# Reworking a helical minibinder against a MoaD/ThiS family protein

The chemical problem here is a mixed surface. The target, a MoaD/ThiS family protein from Actinomadura, offers helices on which leucine, valine and alanine sit right beside arginine and glutamate. A binder has to cover the greasy parts without mishandling the charges. The starting design was a 65-residue minibinder that used two helices. Helix 1 ran from Ile3, near the target's Pro3 and Leu53, to Tyr32, near its His29. Helix 2 covered the target's Leu40, Ala43, Ala44 and Arg47.

Structures and outcomes alike were computed from predicted interfaces; nobody has measured any of this binding. Each variant was built on the running best and compared with it.

Target sequence: MTPPNSEVLELATAIREALDVPVADSSGHGARLAEEMLRLERAALVRGALRGLTDGVATVSTATATIREALAEMPVTYPVHQRAEVSP

Starting binder: MSIKEILKLIIINIVGRDMERFEEMFQDLDAYIKSGKATPEEKKNYRKALRKLRSLKNDFKELLA

Modelled complex:
């Protein structure tokens, strides 16, 4: 019942990708706050996937897939155009 | 290595570092929010983020227990 090292590595990689939001080239506090909100949403996604592992309802492989599926549904990068919501 | 041990390593070595980094960044944001220059929307979002951070820290602790 020990998962292979390659499966553990894939899980760790998915978690790092979820938590390592790409660096926004931003000096504004509003942009930093938006970045932190995004990181917290990704941390919540990681927590949910790991909860499945502790409850015994997920495998390492399915936890990895859960994280990557959820990331596909949410922004992975910091949006640089938040101020562009103003119409012309 | 058991699932529990794998979870401990991931939480301690990956998630824990990010949670500490989040707390450091919140210190800078907290100073900004208290400076009086923040908009009402930024203040609202900061409070939501701080609540979420605290909730996640507790949730990850529960995963280790």
């Amino acid at each position: 019942m020990t998962p292979p090292n390659s499966e553990v590595l894939e899980l760790a990689t998915a978690i790092r990708e979820a938590l390592d939001v790409p660096v926004a080239d931003s000096s504004g506090h509003g942009a930093r706050l938006a970045e932190e909100m995004l990181r917290l949403e990704r941390a919540a996604l990681v927590r949910g996937a790991l909860r499945g592992l502790t409850d015994g309802v997920a495998t390492v492989s399915t936890a990895t897939a859960t994280i990557r599926e959820a990331l596909a549904e949410m922004p992975v990068t910091y949006p640089v155009h938040q101020r562009a919501e103003v119409s012309p | 290595m058991s699932i529990k041990e794998i979870l401990k390593l991931i939480i301690i070595n990956i998630v824990g570092r990010d949670m500490e980094r989040f707390e450091e960044m919140f210190q800078d944001l907290d100073a900004y929010i208290k400076s009086g220059k923040a908009t009402p929307e930024e203040k609202k979002n900061y409070r939501k983020a701080l609540r979420k951070l605290r909730s996640l820290k507790n949730d990850f602790k529960e995963l280790l227990a």

## Asp18Ser, Phe26Tyr and Lys52Glu

It was the Asp18Ser, Phe26Tyr, Lys52Glu variant whose binding was assessed first, and that binding was predicted to be on par with that of the running best, which stayed as it was. On helix 1, residue 18 still touched the target's Leu19, while residue 26 kept Glu36 but lost Leu40. On helix 2, residue 52 stayed against Leu40 despite its reversed charge. The binder's Arg21 also gained a salt bridge with the target's Asp20. Perhaps small gains and losses cancelled.

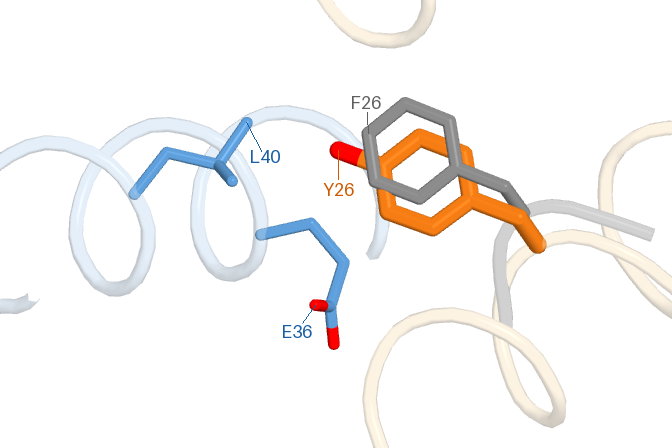
Close-up of Phe26Tyr from the triple variant, with the old side chain gray, the new one orange, and the target's Glu36 and Leu40 blue. Throughout, dashed lines are the polar contacts of just the one model drawn; the text goes by what most predictions agree on, which may be fewer bonds.

## Phe26Tyr alone

With Phe26Tyr applied to the binder by itself, binding was predicted to stay flat, so Phe26 remained. Phe26 had packed against the target's Glu36 and Leu40 from helix 1. Tyr26 let go of Leu40 but hydrogen-bonded to Glu36. A plausible reading is that the new polar contact paid for the lost greasy one.

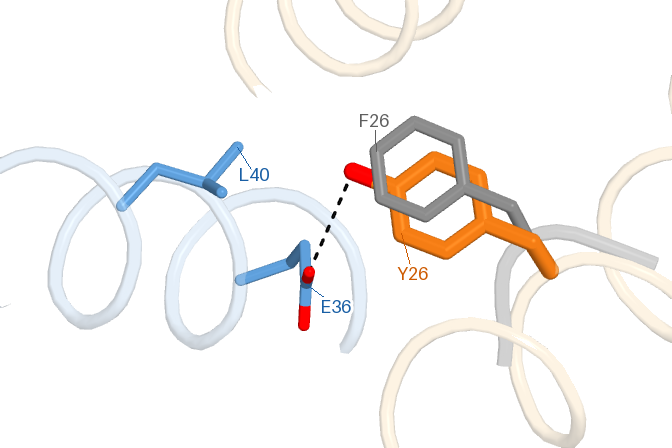
Close-up of Phe26Tyr as a single mutation, beside the target's Glu36 and Leu40.

## Leu56Asn

LOG variant=Leu56Asn, predicted outcome: binder likely looser than the running best. The mutation was dropped. Leu56, on helix 2, had been buried against the target's Leu40, Ala43 and Ala44. The model could not place Asn56 with any confidence. The likely reason is polarity: an amide gains little from a patch of leucine and alanine, and it gives up the greasy contact that leucine made.

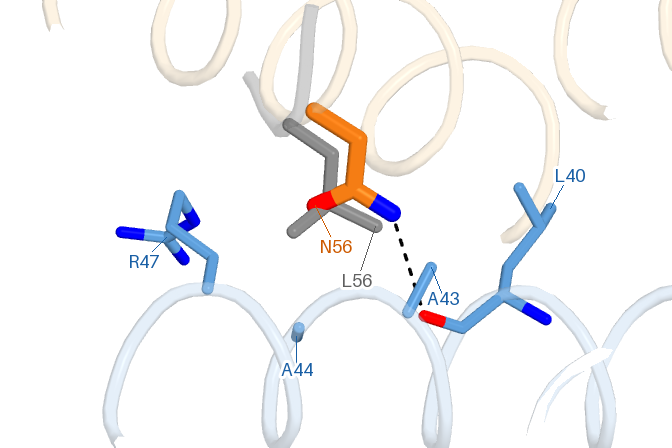
Close-up of Leu56Asn near the target's Leu40, Ala43, Ala44 and Arg47.

## Phe22Asn

Mutation: Phe22Asn | predicted binding call: improved relative to the running best. It was carried forward. Phe22, on helix 1, had lain over the target's Arg39 and Leu40. Asn22 made only light contact with Glu36, Arg39 and Leu40, so the gain did not come from more packing. My inference is that a small polar side chain was more at ease than a large aromatic ring beside charged Glu36 and Arg39.

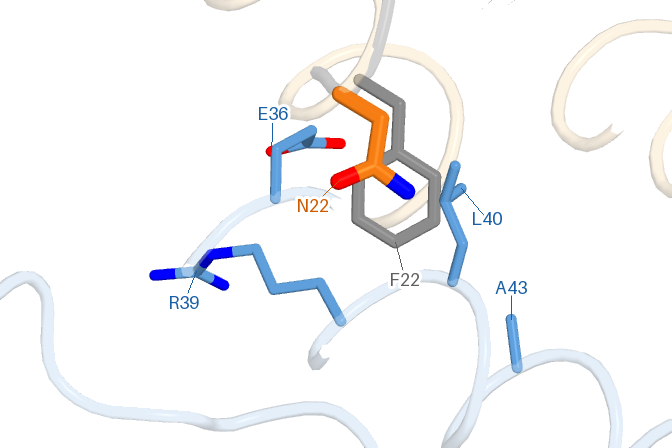
Close-up of Phe22Asn, with the target's Glu36, Arg39, Leu40 and Ala43.

## Leu7Val

If I had to sum up the prediction for Leu7Val in a word, it'd be "better". Val7 joined Asn22 in the running best. Leu7, on helix 1, had packed against the target's Leu50 and Thr54; Val7 packed against Leu50 and Leu53 instead, and the binder's Ile10 picked up Leu50 as well. Valine is smaller but still greasy, which may simply have suited this leucine patch better.

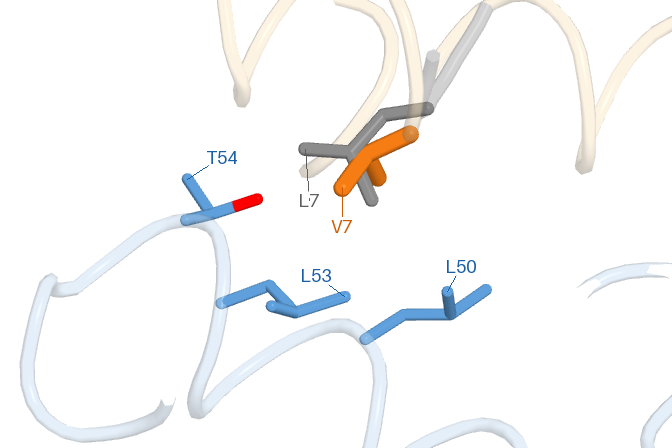
Close-up of Leu7Val by the target's Leu50, Leu53 and Thr54.

## Asp28Asn

The Asp28Asn variant was assessed next, and its binding was modelled as on par with that of the running best, so Asp28 stayed. This helix 1 residue had no lasting contact with the target before the change and none after it. Removing a charge that touches nothing would be expected to matter little.

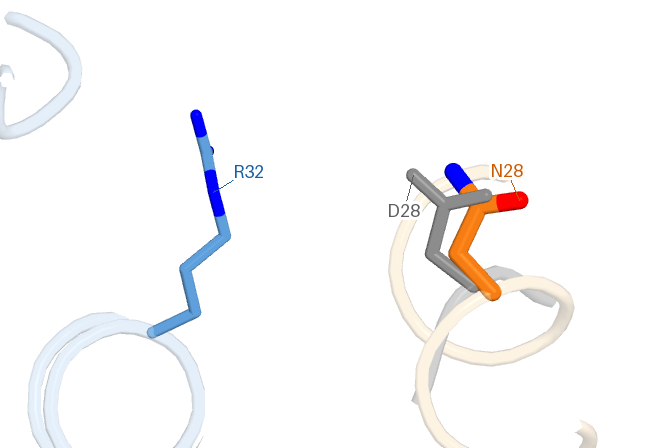
Close-up of Asp28Asn, with the target's Arg32.

## Ile6Leu, Leu29Phe and Leu63Met

With Ile6Leu, Leu29Phe and Leu63Met applied together, binding was predicted to stay flat, and none was kept. Leu6 held the target's Val8 but lost Pro3. Phe29 reached Arg32 and Glu36 as well as Leu33. Met63, on helix 2, kept Leu50 and Arg51 but lost Thr54. Elsewhere, the binder's Ala49 gained Met37 while its Met25 lost Glu36. All three swaps kept a hydrophobic side chain, which may be why the total barely moved.

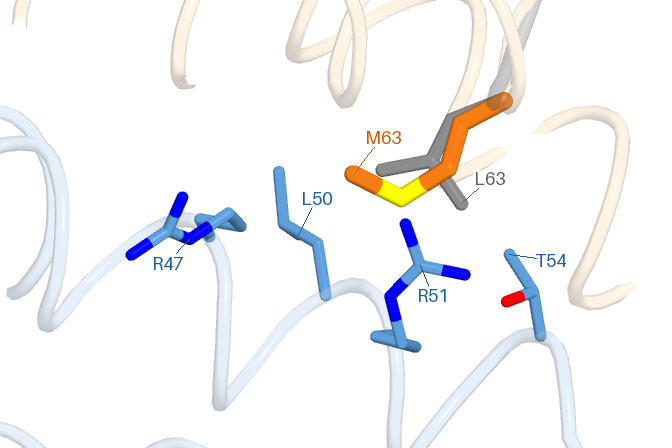
Close-up of Leu63Met from the triple variant, around the target's Arg47, Leu50, Arg51 and Thr54.

## Leu29Phe, Tyr32Val and Phe60Tyr

LOG variant=Leu29Phe+Tyr32Val+Phe60Tyr, predicted outcome: binder likely looser than the running best. None was kept. Phe29 again spread over the target's Arg32, Leu33 and Glu36. Val32 still touched His29, though with a smaller, non-aromatic side chain. Tyr60 stayed on Arg47 and hydrogen-bonded to the backbone of Ala43, while the binder's Leu63 lost Leu50. Leu29Phe had already appeared in a level trio, so suspicion leans towards the other two, but nothing here separates them.

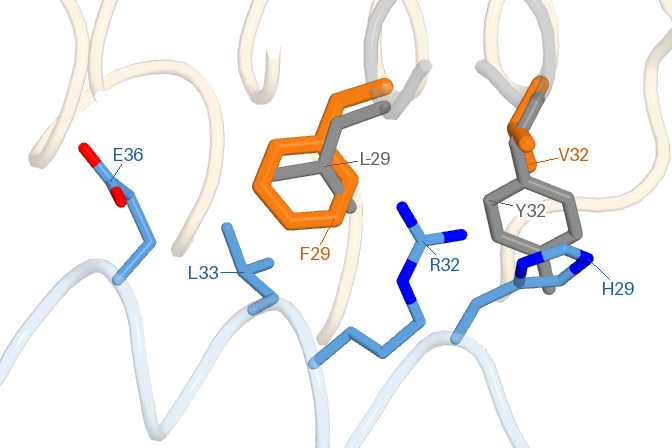
Close-up of Leu29Phe and Tyr32Val, with the target's His29, Arg32, Leu33 and Glu36.

## Met25Arg

Mutation: Met25Arg | predicted binding call: unchanged relative to the running best. Met25 was retained. On helix 1 it had packed against the target's Glu36. Arg25 formed a salt bridge with Glu36 but also sat close to Arg39, another positive charge. The attraction and the repulsion plausibly offset each other.

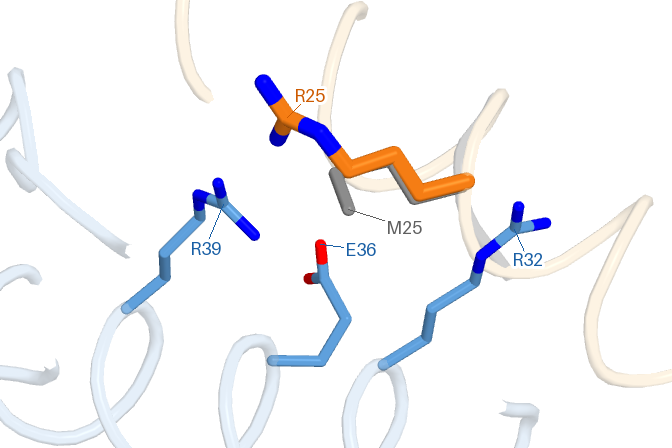
Close-up of Met25Arg between the target's Arg32, Glu36 and Arg39.

## Ile14Val

If I had to sum up the prediction for Ile14Val in a word, it'd be "neutral". Ile14 was left in place. It had packed on the target's Ala12 and Arg16 from helix 1; the shorter Val14 kept only Arg16. The binder's Ile10 and Leu63 each lost Leu50, while its Asn22 gained Arg39. Both side chains are greasy and close in size, so a small effect is reasonable.

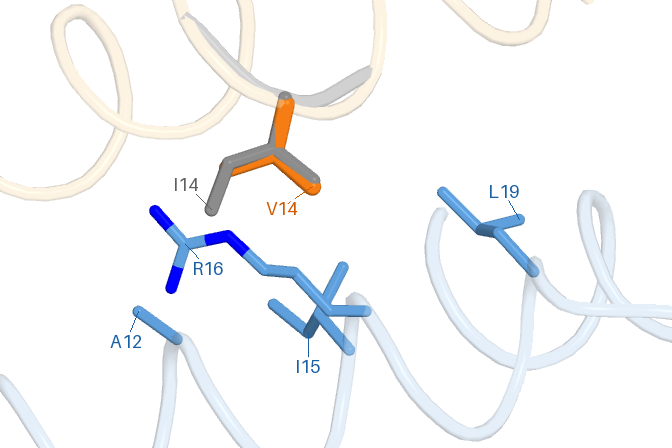
Close-up of Ile14Val, with the target's Ala12, Ile15, Arg16 and Leu19.

## Phe26Leu, Lys52Leu and Arg54Asn

The Phe26Leu, Lys52Leu, Arg54Asn variant came next, and its binding was predicted to be stronger than that of the running best. All three mutations were carried forward. Leu26 kept the target's Glu36 but lost Leu40, whereas Leu52, on helix 2, still packed on Leu40. Residue 54 had no lasting contact either way. The binder's Ser55 gained a hydrogen bond to Arg47, and its Leu63 lost Leu50 and Arg51. Leucine at 52 is a natural match for Leu40, but the three were never separated, so the credit stays shared.

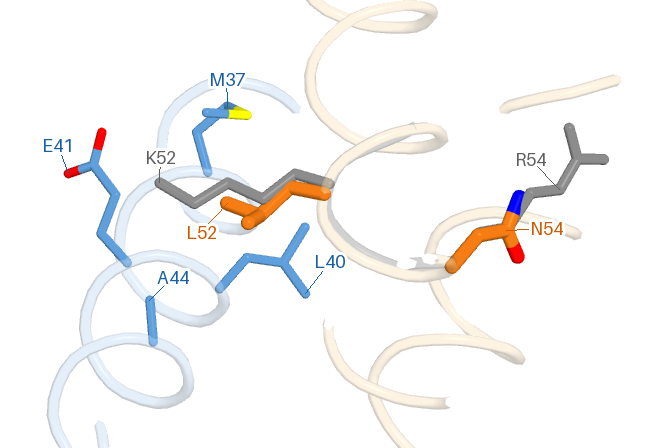
Close-up of Lys52Leu and Arg54Asn, with the target's Met37, Leu40, Glu41 and Ala44.

## Ile6Gln

With Ile6Gln applied to the binder, binding was predicted to go down, so Ile6 stayed. It had packed on the target's Pro3 and Val8 from helix 1. Gln6 kept Val8 and hydrogen-bonded to the backbone of Asn5, but Pro3 was lost. Nearby, the binder's Ile3 lost Leu53 and its Val7 lost Leu50. One polar bond probably did not repay the lost hydrophobic packing.

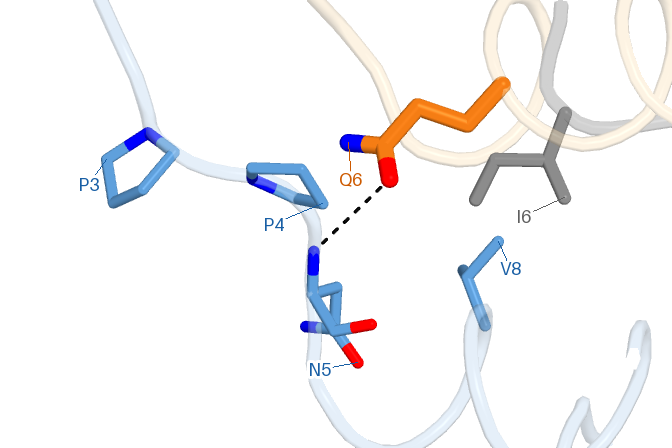
Close-up of Ile6Gln by the target's Pro3, Pro4, Asn5 and Val8.

## Asp28Tyr

LOG variant=Asp28Tyr, predicted outcome: binder likely on par with the running best. Asp28 was kept. It had only grazed the target's Arg32, while Tyr28 packed on His29. The added aromatic contact brought no predicted gain, perhaps because it came at the cost of a negative charge near Arg32.

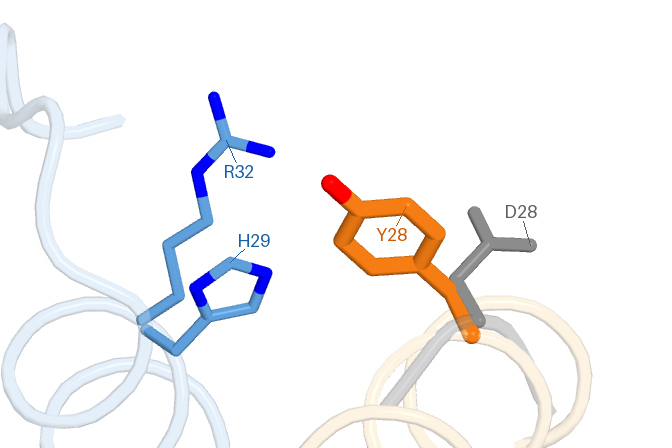
Close-up of Asp28Tyr, with the target's His29 and Arg32.

## Phe60Val

Mutation: Phe60Val | predicted binding call: far weaker relative to the running best. Phe60 was kept. From helix 2 it had covered the target's Arg47; Val60 held no lasting contact at all. The binder's Ile11 also lost Leu50 and its Leu56 lost Leu40, while its Glu62 gained a salt bridge with Arg51. Valine was probably too small to reach Arg47, and it has no aromatic face to offer that charge.

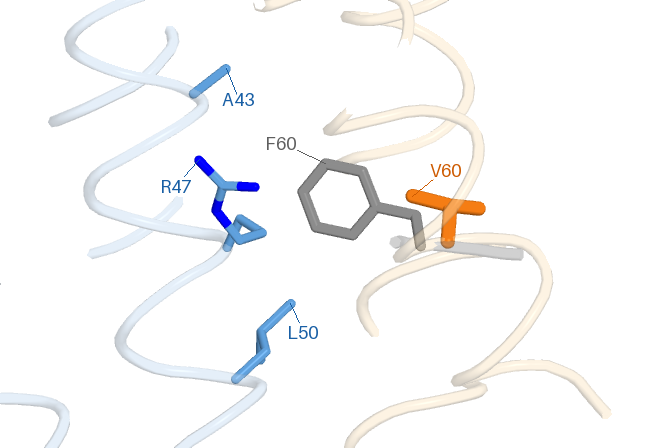
Close-up of Phe60Val near the target's Ala43, Arg47 and Leu50.

## Asn45Leu

If I had to sum up the prediction for Asn45Leu in a word, it'd be "neutral" again. Asn45 stayed. On helix 2 it had packed on the target's Leu33; Leu45 added Ala34 and Met37. More greasy contact would normally be welcome, and the contacts don't show why it failed to help.

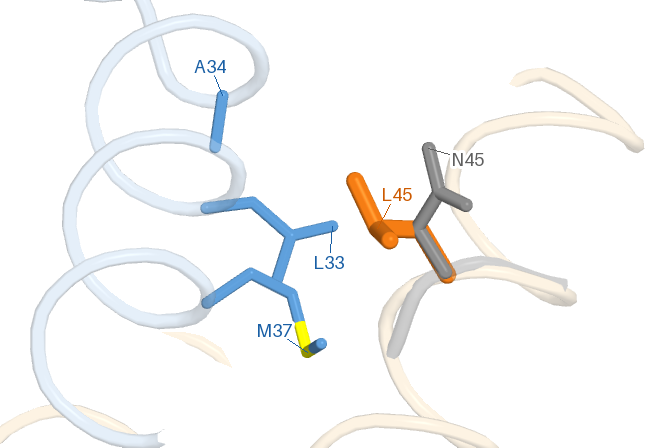
Close-up of Asn45Leu, with the target's Leu33, Ala34 and Met37.

## Leu56Ile

The Leu56Ile variant was then assessed, and its binding was predicted to be weaker than that of the running best. Leu56 stayed. Both side chains touched the target's Leu40, Ala43, Ala44 and Arg47, and the binder's Leu63 even regained Leu50 and Arg51. The contacts don't explain the drop; a poorer fit of isoleucine's branched shape is only a guess.

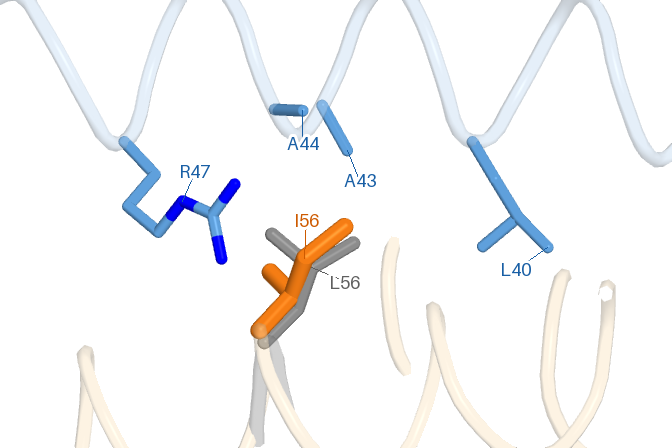
Close-up of Leu56Ile, with the target's Leu40, Ala43, Ala44 and Arg47.

## The final design

The overall best was the variant carrying Leu7Val, Phe22Asn, Phe26Leu, Lys52Leu and Arg54Asn, predicted to bind far more strongly than the starting design.

Final binder: MSIKEIVKLIIINIVGRDMERNEEMLQDLDAYIKSGKATPEEKKNYRKALRLLNSLKNDFKELLA

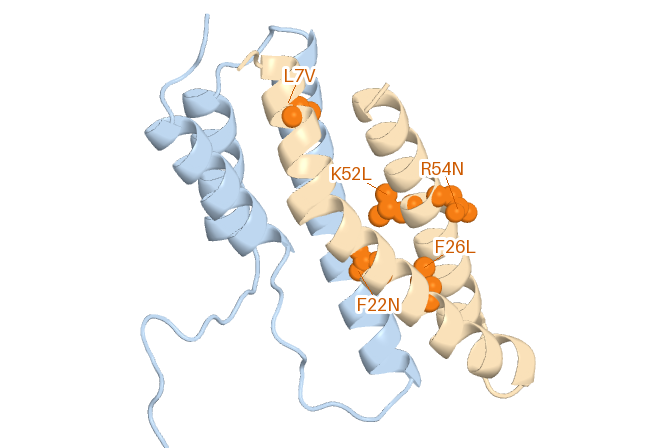
The whole final complex, with the target pale blue, the binder pale orange, and the side chains that differ from the start shown as orange spheres.

## What this target wants from a binder

The predictions favored a greasy helix 1 end against the target's Pro3, Val8, Leu50 and Leu53. Position 6 should stay hydrophobic, since glutamine there was predicted to weaken binding, and valine beat leucine at position 7. At position 14, isoleucine and valine were interchangeable.

On helix 2, positions 56 and 60 mattered most. Position 56 wanted leucine specifically: asparagine and isoleucine both fell short. Position 60 wanted phenylalanine over Arg47. Valine there was the costliest change, and tyrosine appeared only in a losing trio, so its own effect is unknown. Asp59 also suited this corner, with salt bridges to Arg47 and Arg51 in the final model.

Near Glu36 and Arg39, small and polar beat large and aromatic at position 22. Leucine at 26 and 52 came with a gain, but only together and alongside Arg54Asn. Positions 25, 28 and 45 tolerated every change tried, so they look like poor places to seek improvement. Above all, the predictions advise against putting polar groups into the leucine and alanine patch, shrinking the aromatic over Arg47, or assuming that an extra contact will raise the predicted affinity.